# Antibody substitutions against the exodeoxyribonuclease 7 small subunit

Target, the exodeoxyribonuclease 7 small subunit of Desulfitobacterium hafniense: MNKELSFEEGIEHLERIVRELEQKEVPLEQALNLFRQGIELVQKCNNQLDYAEKQMQILLENPNGELEVRPADFPVEG

Starting antibody Fv: VH: QVQLQESGPGLVKPSETLSLTCTVSGFSDSDASWHWVRQAPGKGLEWLGVIQSKGFPNYNTPFTSRLTISVDTSKNQFSLKLSSVTAADTAVYYCARERHGVISHWGQGTLVTVSS VL: EIVLTQSPDFQSVTPKEKVTITCRASQSISSHLHWYQQKPDQSPKLLIKHASKLESGIPSRFSGSGSGTDFTLTINSLEAEDAATYYCQQSYGITPTFGQGTKLEIK

Co-folded model of the target and the binder:
């Protein structure tokens, strides 16, 4: 049972990245590195939203309430 | 319980590279951030840098040209290399684990003396 | 860079008294402020997280308050074992900074 960053934790971390990028006098290489980190985190958060949307669609199409089981970690490449 | 332990030489000659390893035990899968912090004798805490489990480091600006932090998740280790050291780099070096901005787990610290 | 300024730098205090240490941030950091205790020859130890949340295992005589730029660590009824240096740390962004420290001694 491997757990990665929850959606809410991911959003909070992204907010920290944005706040760091908004600081004055951020060196260019640091800003690019932070931006890359932010893009990857956005990707992970978007994957989590896509999963939730698919579960809602399953519930709407299958009144029995069966949910698709994902084996792993959102959004994990490990 | 997560535990961190610093290891490496306690004495480094000026102009050489200080190299330390932090071994993490009790580690489980998580998106923790791994920090190096140092403290010169009688002085306050000085943050050096952080690395994510995926290997994206961020360094304190004065150290960007001399500092390298890396992670080896297969060995549950992350490391510090600080090049071109001087006496000003003499300090106790701590590795530390952070989640959500909070640094709750610290190594015991290792003194590194830079002496000519 | 977010600068944290602690006050006082040093304080000599009598046991059983209330001690207040302040930390002021150079910009608003909401409640992203944490407090640490460091005894001589030991690693820092987390006391308070997110301005006011007491860490598990820390005595209830410790409390924290504040938001924005002004933060306070309070030790209610000081014990001899509380002689240490106290640091605040911000986590508003990715790169943390520490206050300069406040050293408490027991009279």
């Amino acid at each position: 049972m491997n757990k990665e960053l929850s959606f809410e934790e991911g959003i909070e971390h992204l907010e920290r990245i944005v706040r760091e990028l908004e600081q004055k006098e951020v060196p260019l290489e640091q800003a690019l590195n932070l931006f890359r980190q932010g893009i990857e985190l956005v990707q992970k958060c978007n994957n989590q939203l896509d999963y939730a949307e698919k579960q809602m669609q399953i519930l709407l199409e299958n009144p029995n309430g069966e949910l698709e089981v994902r084996p792993a970690d959102f959004p994990v490449e490990g | 319980q997560v535990q961190l332990q610093e290891s490496g030489p306690g004495l480094v000659k000026p102009s050489e590279t200080l190299s330390l390893t932090c071994t993490v035990s009790g580690f489980s899968d998580s998106d923790a951030s791994w920090h190096w912090v140092r403290q010169a004798p009688g002085k306050g805490l000085e943050w050096l840098g952080v690395i994510q489990s995926k290997g994206f480091p961020n360094y304190n600006t004065p150290f960007t040209s001399r500092l390298t932090i890396s992670v080896d998740t297969s060995k549950n280790q992350f490391s510090l290399k600080l090049s071109s050291v001087t006496a000003a780099d003499t300090a106790v070096y701590y590795c530390a684990r952070e989640r959500h901005g909070v640094i709750s787990h610290w190594g015991q610290g290792t003194l590194v003396t830079v002496s000519s | 860079e977010i600068v944290l300024t602690q006050s006082p730098d040093f304080q000599s205090v009598t046991p059983k008294e209330k001690v207040t240490i302040t930390c002021r941030a150079s910009q608003s950091i909401s409640s992203h402020l944490h407090w640490y205790q460091q005894k001589p020859d030991q690693s820092p130890k987390l006391l308070i997280k997110h301005a006011s949340k007491l860490e598990s295992g820390i005595p209830s005589r410790f409390s924290g308050s504040g938001s924005g730029t002004d933060f306070t660590l309070t030790i209610n009824s000081l014990e001899a074992e509380d002689a240490a240096t106290y640091y605040c740390q911000q986590s508003y962004g990715i790169t943390p900074t520490f206050g300069q420290g406040t050293k408490l001694e027991i009279k």

The site spans two helical stretches of the target, E9 to E20 and Q30 to K44, plus loop residues M1 to L5 and Q23. It mixes charged and polar side chains with hydrophobic ones such as I17, L34 and L41.

Antibody residues carry H: (heavy chain) or L: (light chain) and are numbered sequentially along each chain; unprefixed residues belong to the target. All structures are computer models, and all outcomes are predictions from scoring them, not measurements. Each round modifies the current lead, initially the starting design.

## Round 1

Q: What does L:I94Y do in CDR-L3?

A: It is predicted to diminish binding. The isoleucine rests against R16, I17, E20 and L34, and its backbone hydrogen-bonds to E20. With tyrosine, no reliable pose emerges, perhaps because the larger ring is hard to accommodate in this design.

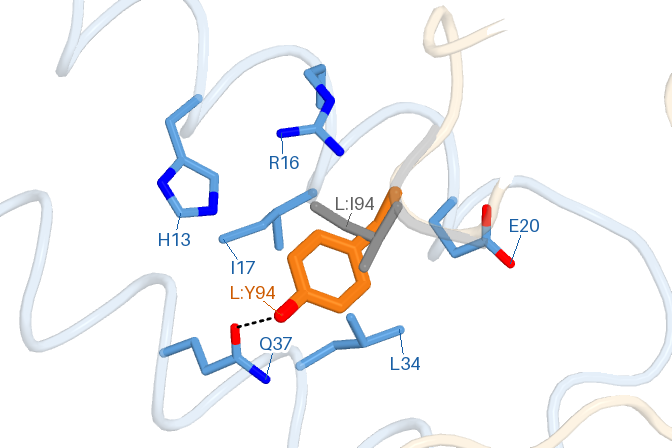
L:I94Y near H13, R16, I17, E20, L34 and Q37, with the old side chain gray, the new one orange and target residues blue. These views use one predicted model apiece and draw its polar contacts as dashes; the text follows the consensus of the predictions, so the two can differ.

## Round 2

Q: How does H:F56E fare in CDR-H2?

A: It scores far below the current lead. The phenylalanine only grazes N33, R36, Q37 and E40, yet the glutamate variant cannot be placed with confidence. Losing a hydrophobic ring and bringing negative charge near E40 may both contribute.

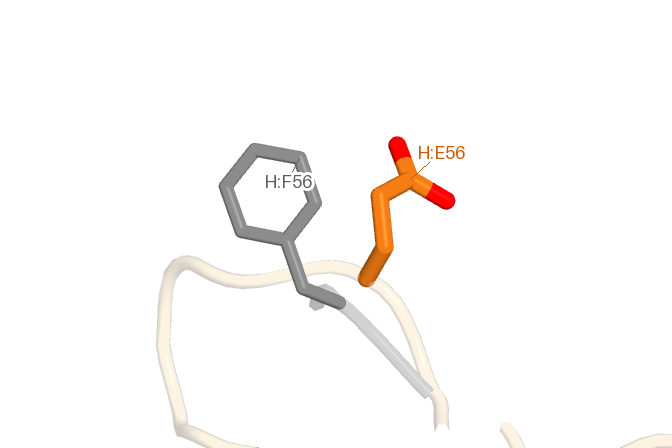
H:F56E, with the old binder overlaid on the new pose.

## Round 3

Q: What follows from L:Y92E in CDR-L3?

A: It is predicted to diminish binding sharply. The tyrosine lies against R19 and hydrogen-bonds to it through the backbone, whereas glutamate leaves the pose uncertain. A broad ring may suit this arginine better than an opposite charge does.

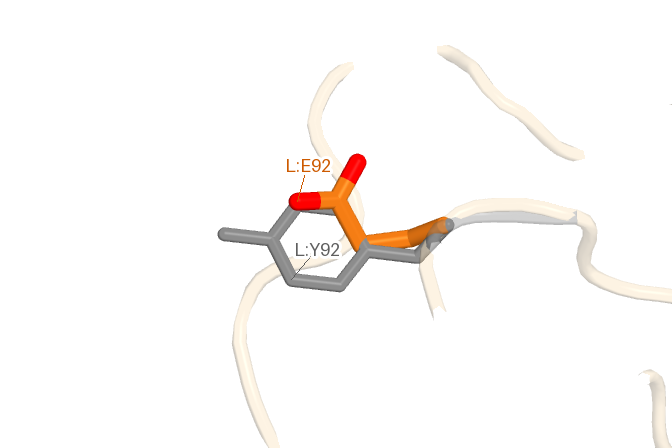
L:Y92E, with the old binder superimposed on the new pose.

## Round 4

Q: What happens with H:G101E in CDR-H3?

A: It scores about level with the current lead and is not kept. Glutamate packs against R16, which glycine hardly reaches, and the pose shifts to bring CDR-H1 onto M1 and N2. Losses may offset this, including the H:R99 salt bridge to E9 and the H:N58 hydrogen bond to Q37.

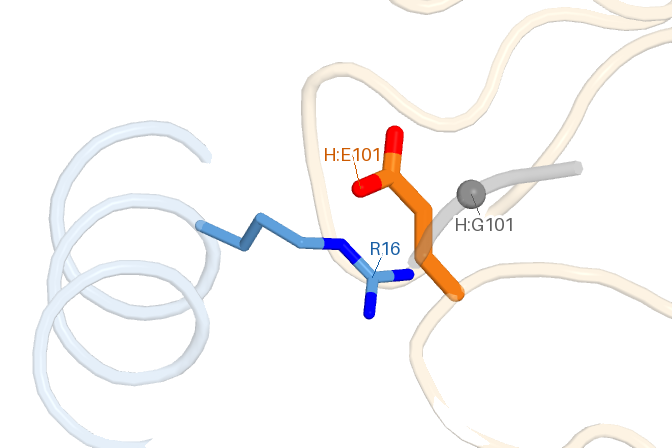
H:G101E beside target R16.

## Round 5

Q: What is the effect of H:D29S in CDR-H1?

A: It scores below the current lead. A faint contact with K3 becomes a faint one with N2. Neighboring H:S30 gains hydrogen bonds to N2, but these apparently do not make up for contacts lost at L5, E9 and Q37.

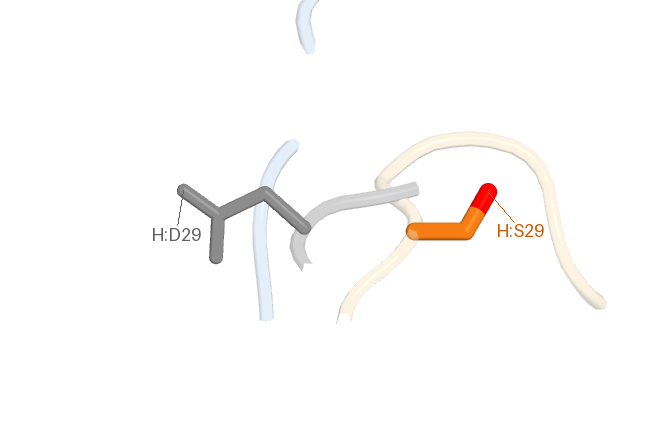
H:D29S, with the old binder laid over the new pose.

## Round 6

Q: How does H:F56L compare with the current lead?

A: It is predicted to diminish binding. In place of the ring's light contacts, leucine packs against N33 and makes a backbone hydrogen bond to it. The pose shifts, giving H:D31 a salt bridge to K44 but breaking the links from H:N58 to Q37 and H:R99 to E9. Hydrophobicity alone seems insufficient here.

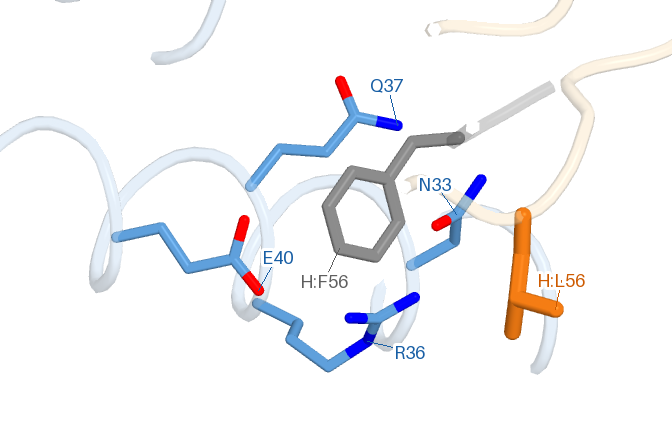
H:F56L with target N33, R36, Q37 and E40.

## Round 7

Q: What about serine at that position, H:F56S?

A: It scores far below the current lead. The ring's contacts give way to an unreliable pose. Since serine is neutral, loss of the ring looks like the common problem at this position, more than charge.

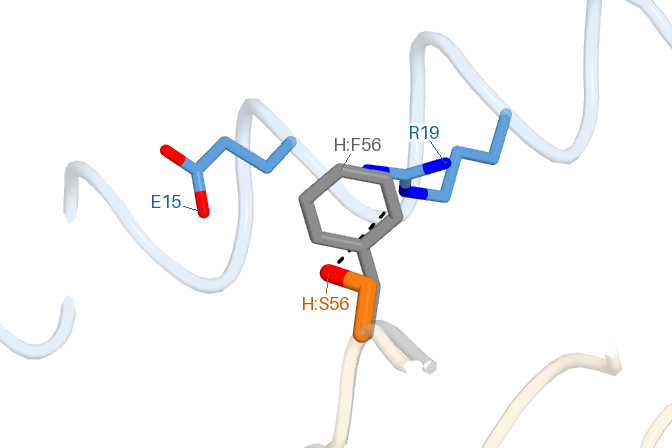
H:F56S with target E15 and R19, the old binder overlaid on the new pose.

## Round 8

Q: What do H:Q52Y, L:G93T and L:I94V do together?

A: Predicted binding is about unchanged, so the current lead stays. H:Y52 packs against Q37 where glutamine meets H13. L:T93 trades a backbone hydrogen bond to R16 for contacts with R19, E20 and Q23, while the shorter L:V94 loses L34. Gains and losses may cancel.

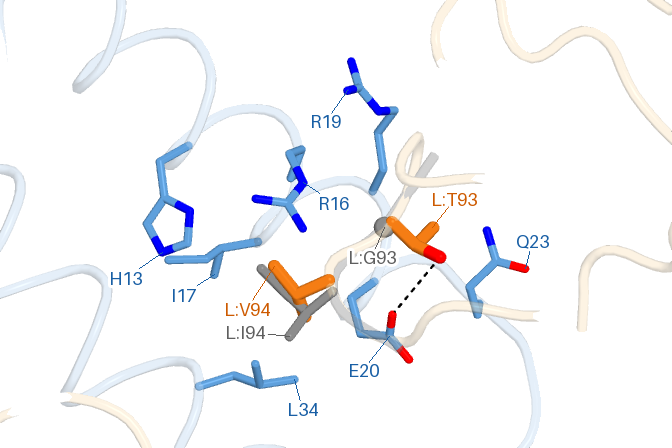
L:I94V and L:G93T among target H13, R16, I17, R19, E20, Q23 and L34.

## Round 9

Q: How does the combination L:Q27L, L:Y92D and L:I94Y fare?

A: It is predicted to diminish binding greatly, and yields no dependable pose. L:Q27 only brushes Q23, so the likelier causes are losing the ring against R19 and enlarging L:I94, echoing rounds 3 and 1. Their shares cannot be separated.

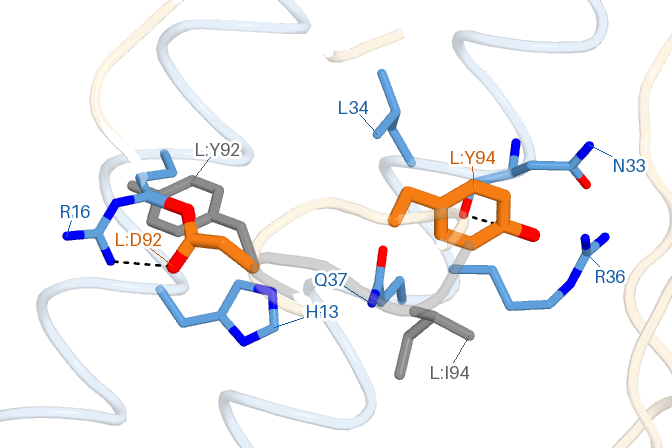
L:I94Y and L:Y92D with target H13, R16, N33, L34, R36 and Q37, the old binder overlaid on the new pose.

## Round 10

Q: What does L:G93T do on its own?

A: It is predicted to boost binding slightly and joins the current lead. Glycine offers a backbone hydrogen bond to R16; threonine instead packs against R19, E20 and Q23 and hydrogen-bonds to E20, plausibly a good use of its methyl and hydroxyl groups. L:S91 picks up a backbone bond to R16, although H:R99 loses its salt bridge to E9.

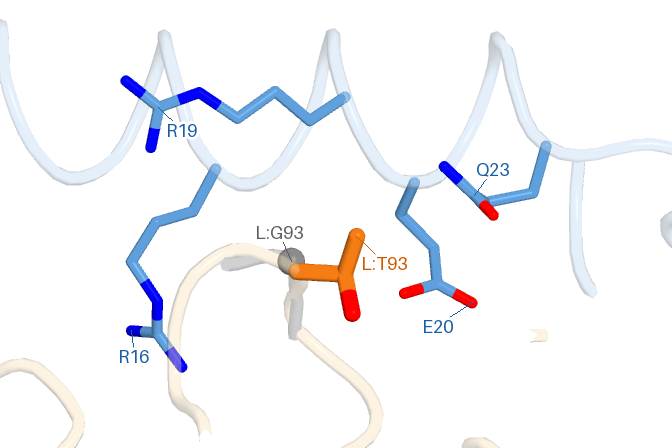
L:G93T with target R16, R19, E20 and Q23.

## Round 11

Q: What comes of H:E98Y in CDR-H3?

A: It scores about the same as the current lead and is set aside. A salt bridge to R16 becomes a glancing contact, and CDR-H2 loses contacts with N33, L34 and R36. New CDR-H1 hydrogen bonds to M1 and K3 may compensate.

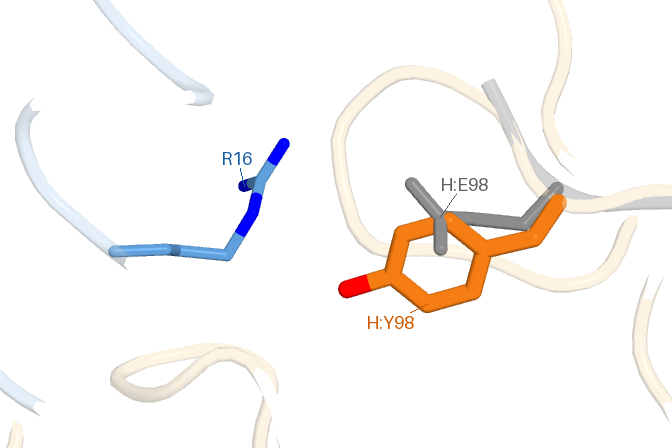
H:E98Y beside target R16, the old binder superimposed on the new pose.

## Round 12

Q: How do H:R99N, L:T93Y and L:T95N perform together?

A: They score below the current lead. Neither H:R99 nor its replacement holds a steady contact, and L:N95 preserves the hydrogen bonds to E20. L:Y93 keeps threonine's packing partners but loses its hydrogen bond to E20, a possible cause that this round does not isolate.

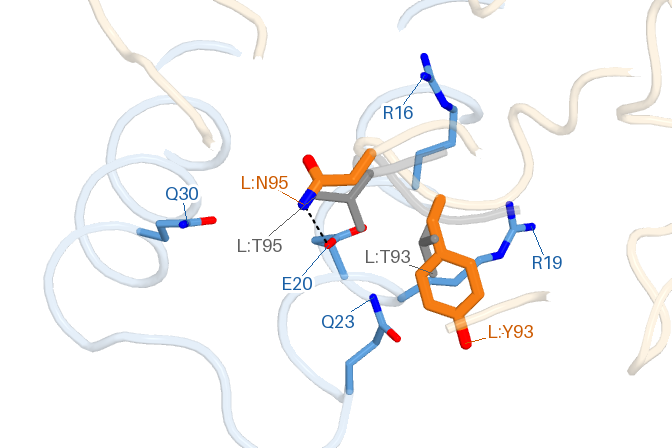
L:T93Y and L:T95N near target R16, R19, E20, Q23 and Q30.

## Round 13

Q: What results from H:F56Q, H:G101Y and L:I94R?

A: The set is predicted to diminish binding severely, with no trustworthy pose. It removes the ring now resting on R36, adds bulk beside R16 and puts a positive charge where isoleucine meets R16, I17 and L34. Any of these could be responsible.

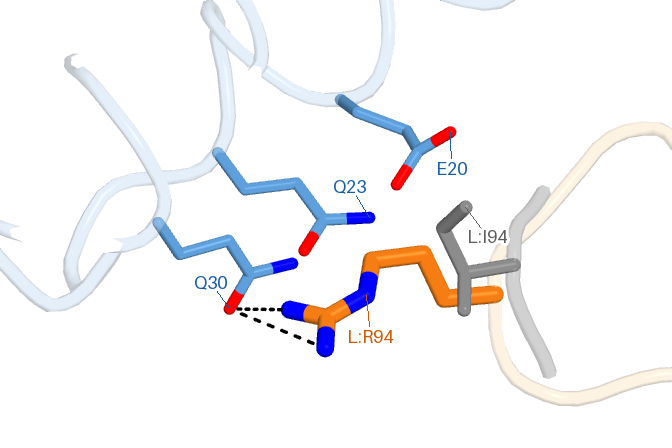
L:I94R with target E20, Q23 and Q30, the old binder laid over the new pose.

## Round 14

Q: What does H:Q52W do in CDR-H2?

A: It is predicted to boost binding and is carried forward alongside L:G93T. In the current lead, glutamine scarcely reaches H13 and Q37; tryptophan packs against both, plus E40 and L41. Its broad indole probably fills space between the two helical stretches. The H:R99 salt bridge to E9 also returns.

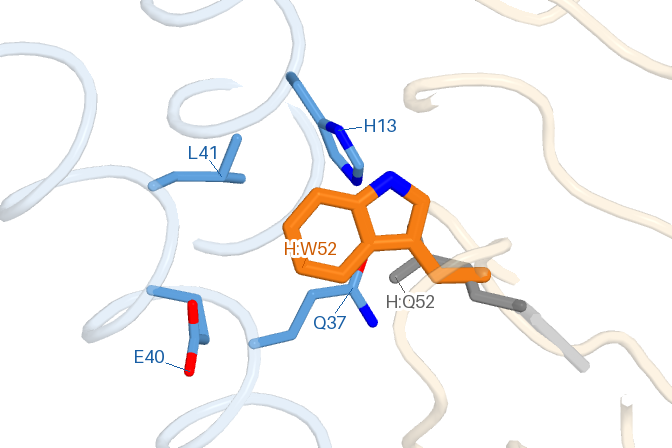
H:Q52W with target H13, Q37, E40 and L41.

## Round 15

Q: What is the joint effect of H:H100A, L:T93Q and L:I94Y?

A: The variant roughly ties with the current lead and is not adopted. Alanine gives up histidine's hydrogen bond and packing with E9, and L:Q93 hydrogen-bonds to Q23 and R16 instead of E20. L:Y94 keeps isoleucine's partners and adds hydrogen bonds to R16 and Q37, so tyrosine can apparently fit in some settings.

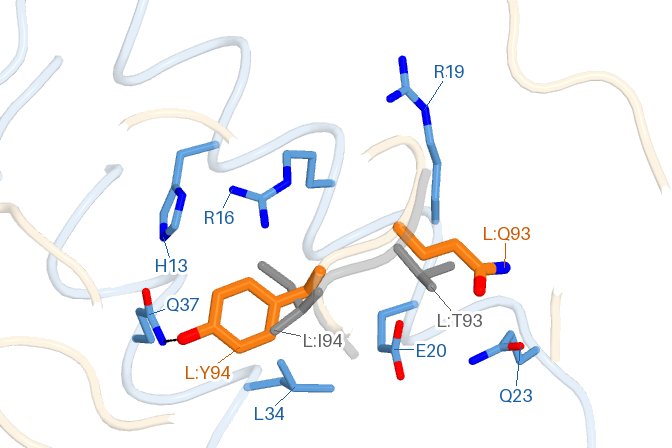
L:I94Y and L:T93Q among target H13, R16, R19, E20, Q23, L34 and Q37.

## Round 16

Q: What if L:I94Y comes with H:R99Y and L:Q27N?

A: This variant scores far below the current lead. H:Y99 cannot keep arginine's salt bridge to E9, L:Y94 lacks isoleucine's packing with H13, and L:N27 stays marginal at Q23. The pose shifts, costing the packing of H:W52 with Q37 and H:F56 with R36, so the damage may be spread across the interface.

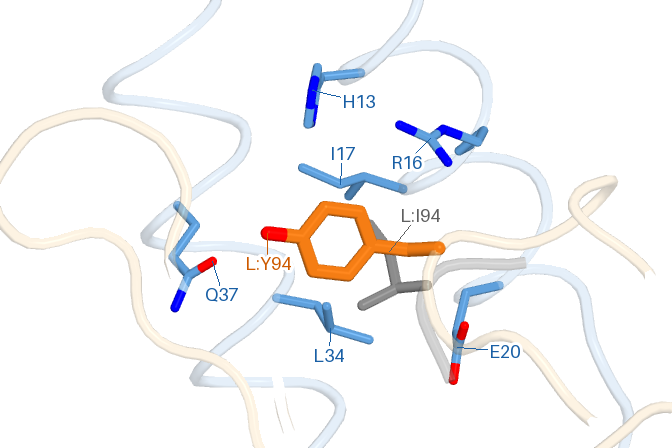
L:I94Y with target H13, R16, I17, E20, L34 and Q37.

## Round 17

Q: How do H:F56S, L:H32R and L:I94T fare?

A: They are predicted to diminish binding sharply, and the pose becomes uncertain. H:F56S, already costly alone, removes a ring now lying across R36, Q37 and E40. Placing arginine near R19 and a more polar side chain against I17 and L34 may add to the loss.

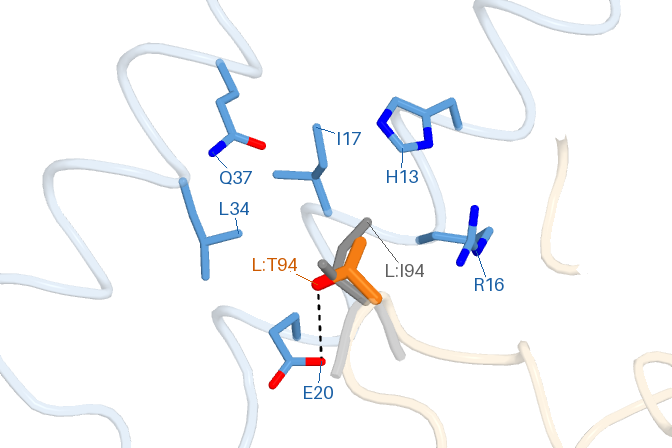
L:I94T near target H13, R16, I17, E20, L34 and Q37.

## Round 18

Q: What do H:D31G, H:G101A and L:Y92F do together?

A: They score above the current lead, and all three are kept. H:G31 gives up packing with L5 but removes a negative charge near E9. H:A101 adds a methyl group against R16, and L:F92 retains both R19 contacts without the hydroxyl. H:R99 also gains a hydrogen bond to the E4 backbone. Less repulsion and closer packing are plausible reasons, but no single substitution can take the credit.

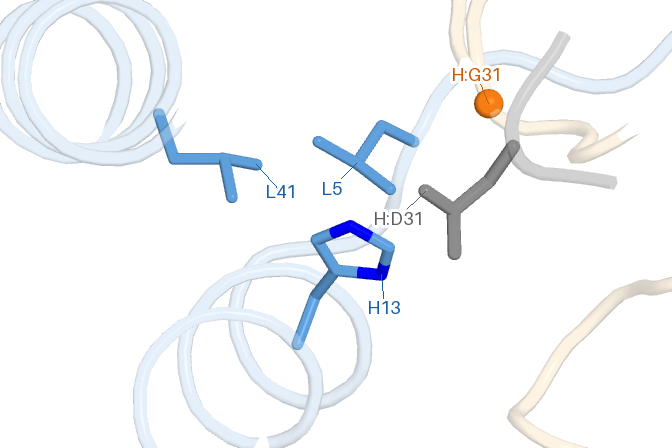
H:D31G with target L5, H13 and L41.

## The resulting design

The best design carries L:G93T, H:Q52W, H:D31G, H:G101A and L:Y92F. It scores far above the start, and its interface is predicted with moderate confidence.

Final sequence: VH: QVQLQESGPGLVKPSETLSLTCTVSGFSDSGASWHWVRQAPGKGLEWLGVIWSKGFPNYNTPFTSRLTISVDTSKNQFSLKLSSVTAADTAVYYCARERHAVISHWGQGTLVTVSS VL: EIVLTQSPDFQSVTPKEKVTITCRASQSISSHLHWYQQKPDQSPKLLIKHASKLESGIPSRFSGSGSGTDFTLTINSLEAEDAATYYCQQSFTITPTFGQGTKLEIK

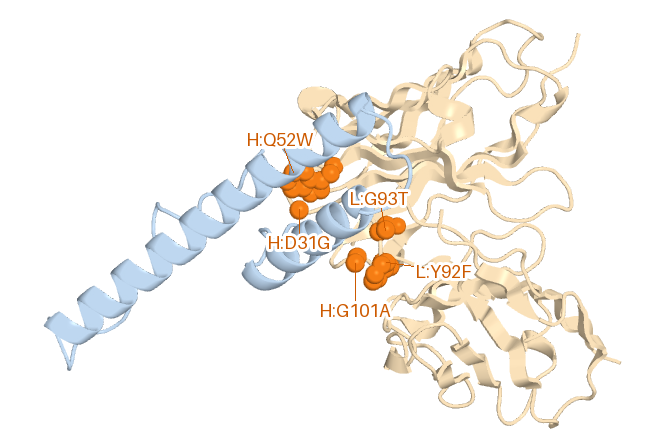
The whole final complex, with the target pale blue, the binder pale orange and side chains that differ from the start as orange spheres.

## What this target wants

The predictions favor two aromatic residues in CDR-H2: H:W52 reaching from H13 to Q37, E40, L41 and K44, and H:F56 over R36, Q37 and E40. In CDR-L3, they favor a ring such as L:F92 against R19, a compact hydrogen-bonding L:T93 at E20, and hydrophobic L:I94 against H13, R16 and I17, with L:T95 also bonding to E20.

CDR-H3 supplies complementary charge and polarity, with H:R99 and H:H100 at E9 and H:E98 at R16, although the last can become tyrosine at little predicted cost. Small residues, H:G31 and H:A101, are favored as a set with L:F92.

The predictions argue against replacing the H:F56 ring with smaller or polar side chains, or putting an acid in place of L:F92. Tyrosine in place of L:I94 is risky and depends on context, and extra contacts with the target's N-terminal loop do not by themselves signal better predicted binding.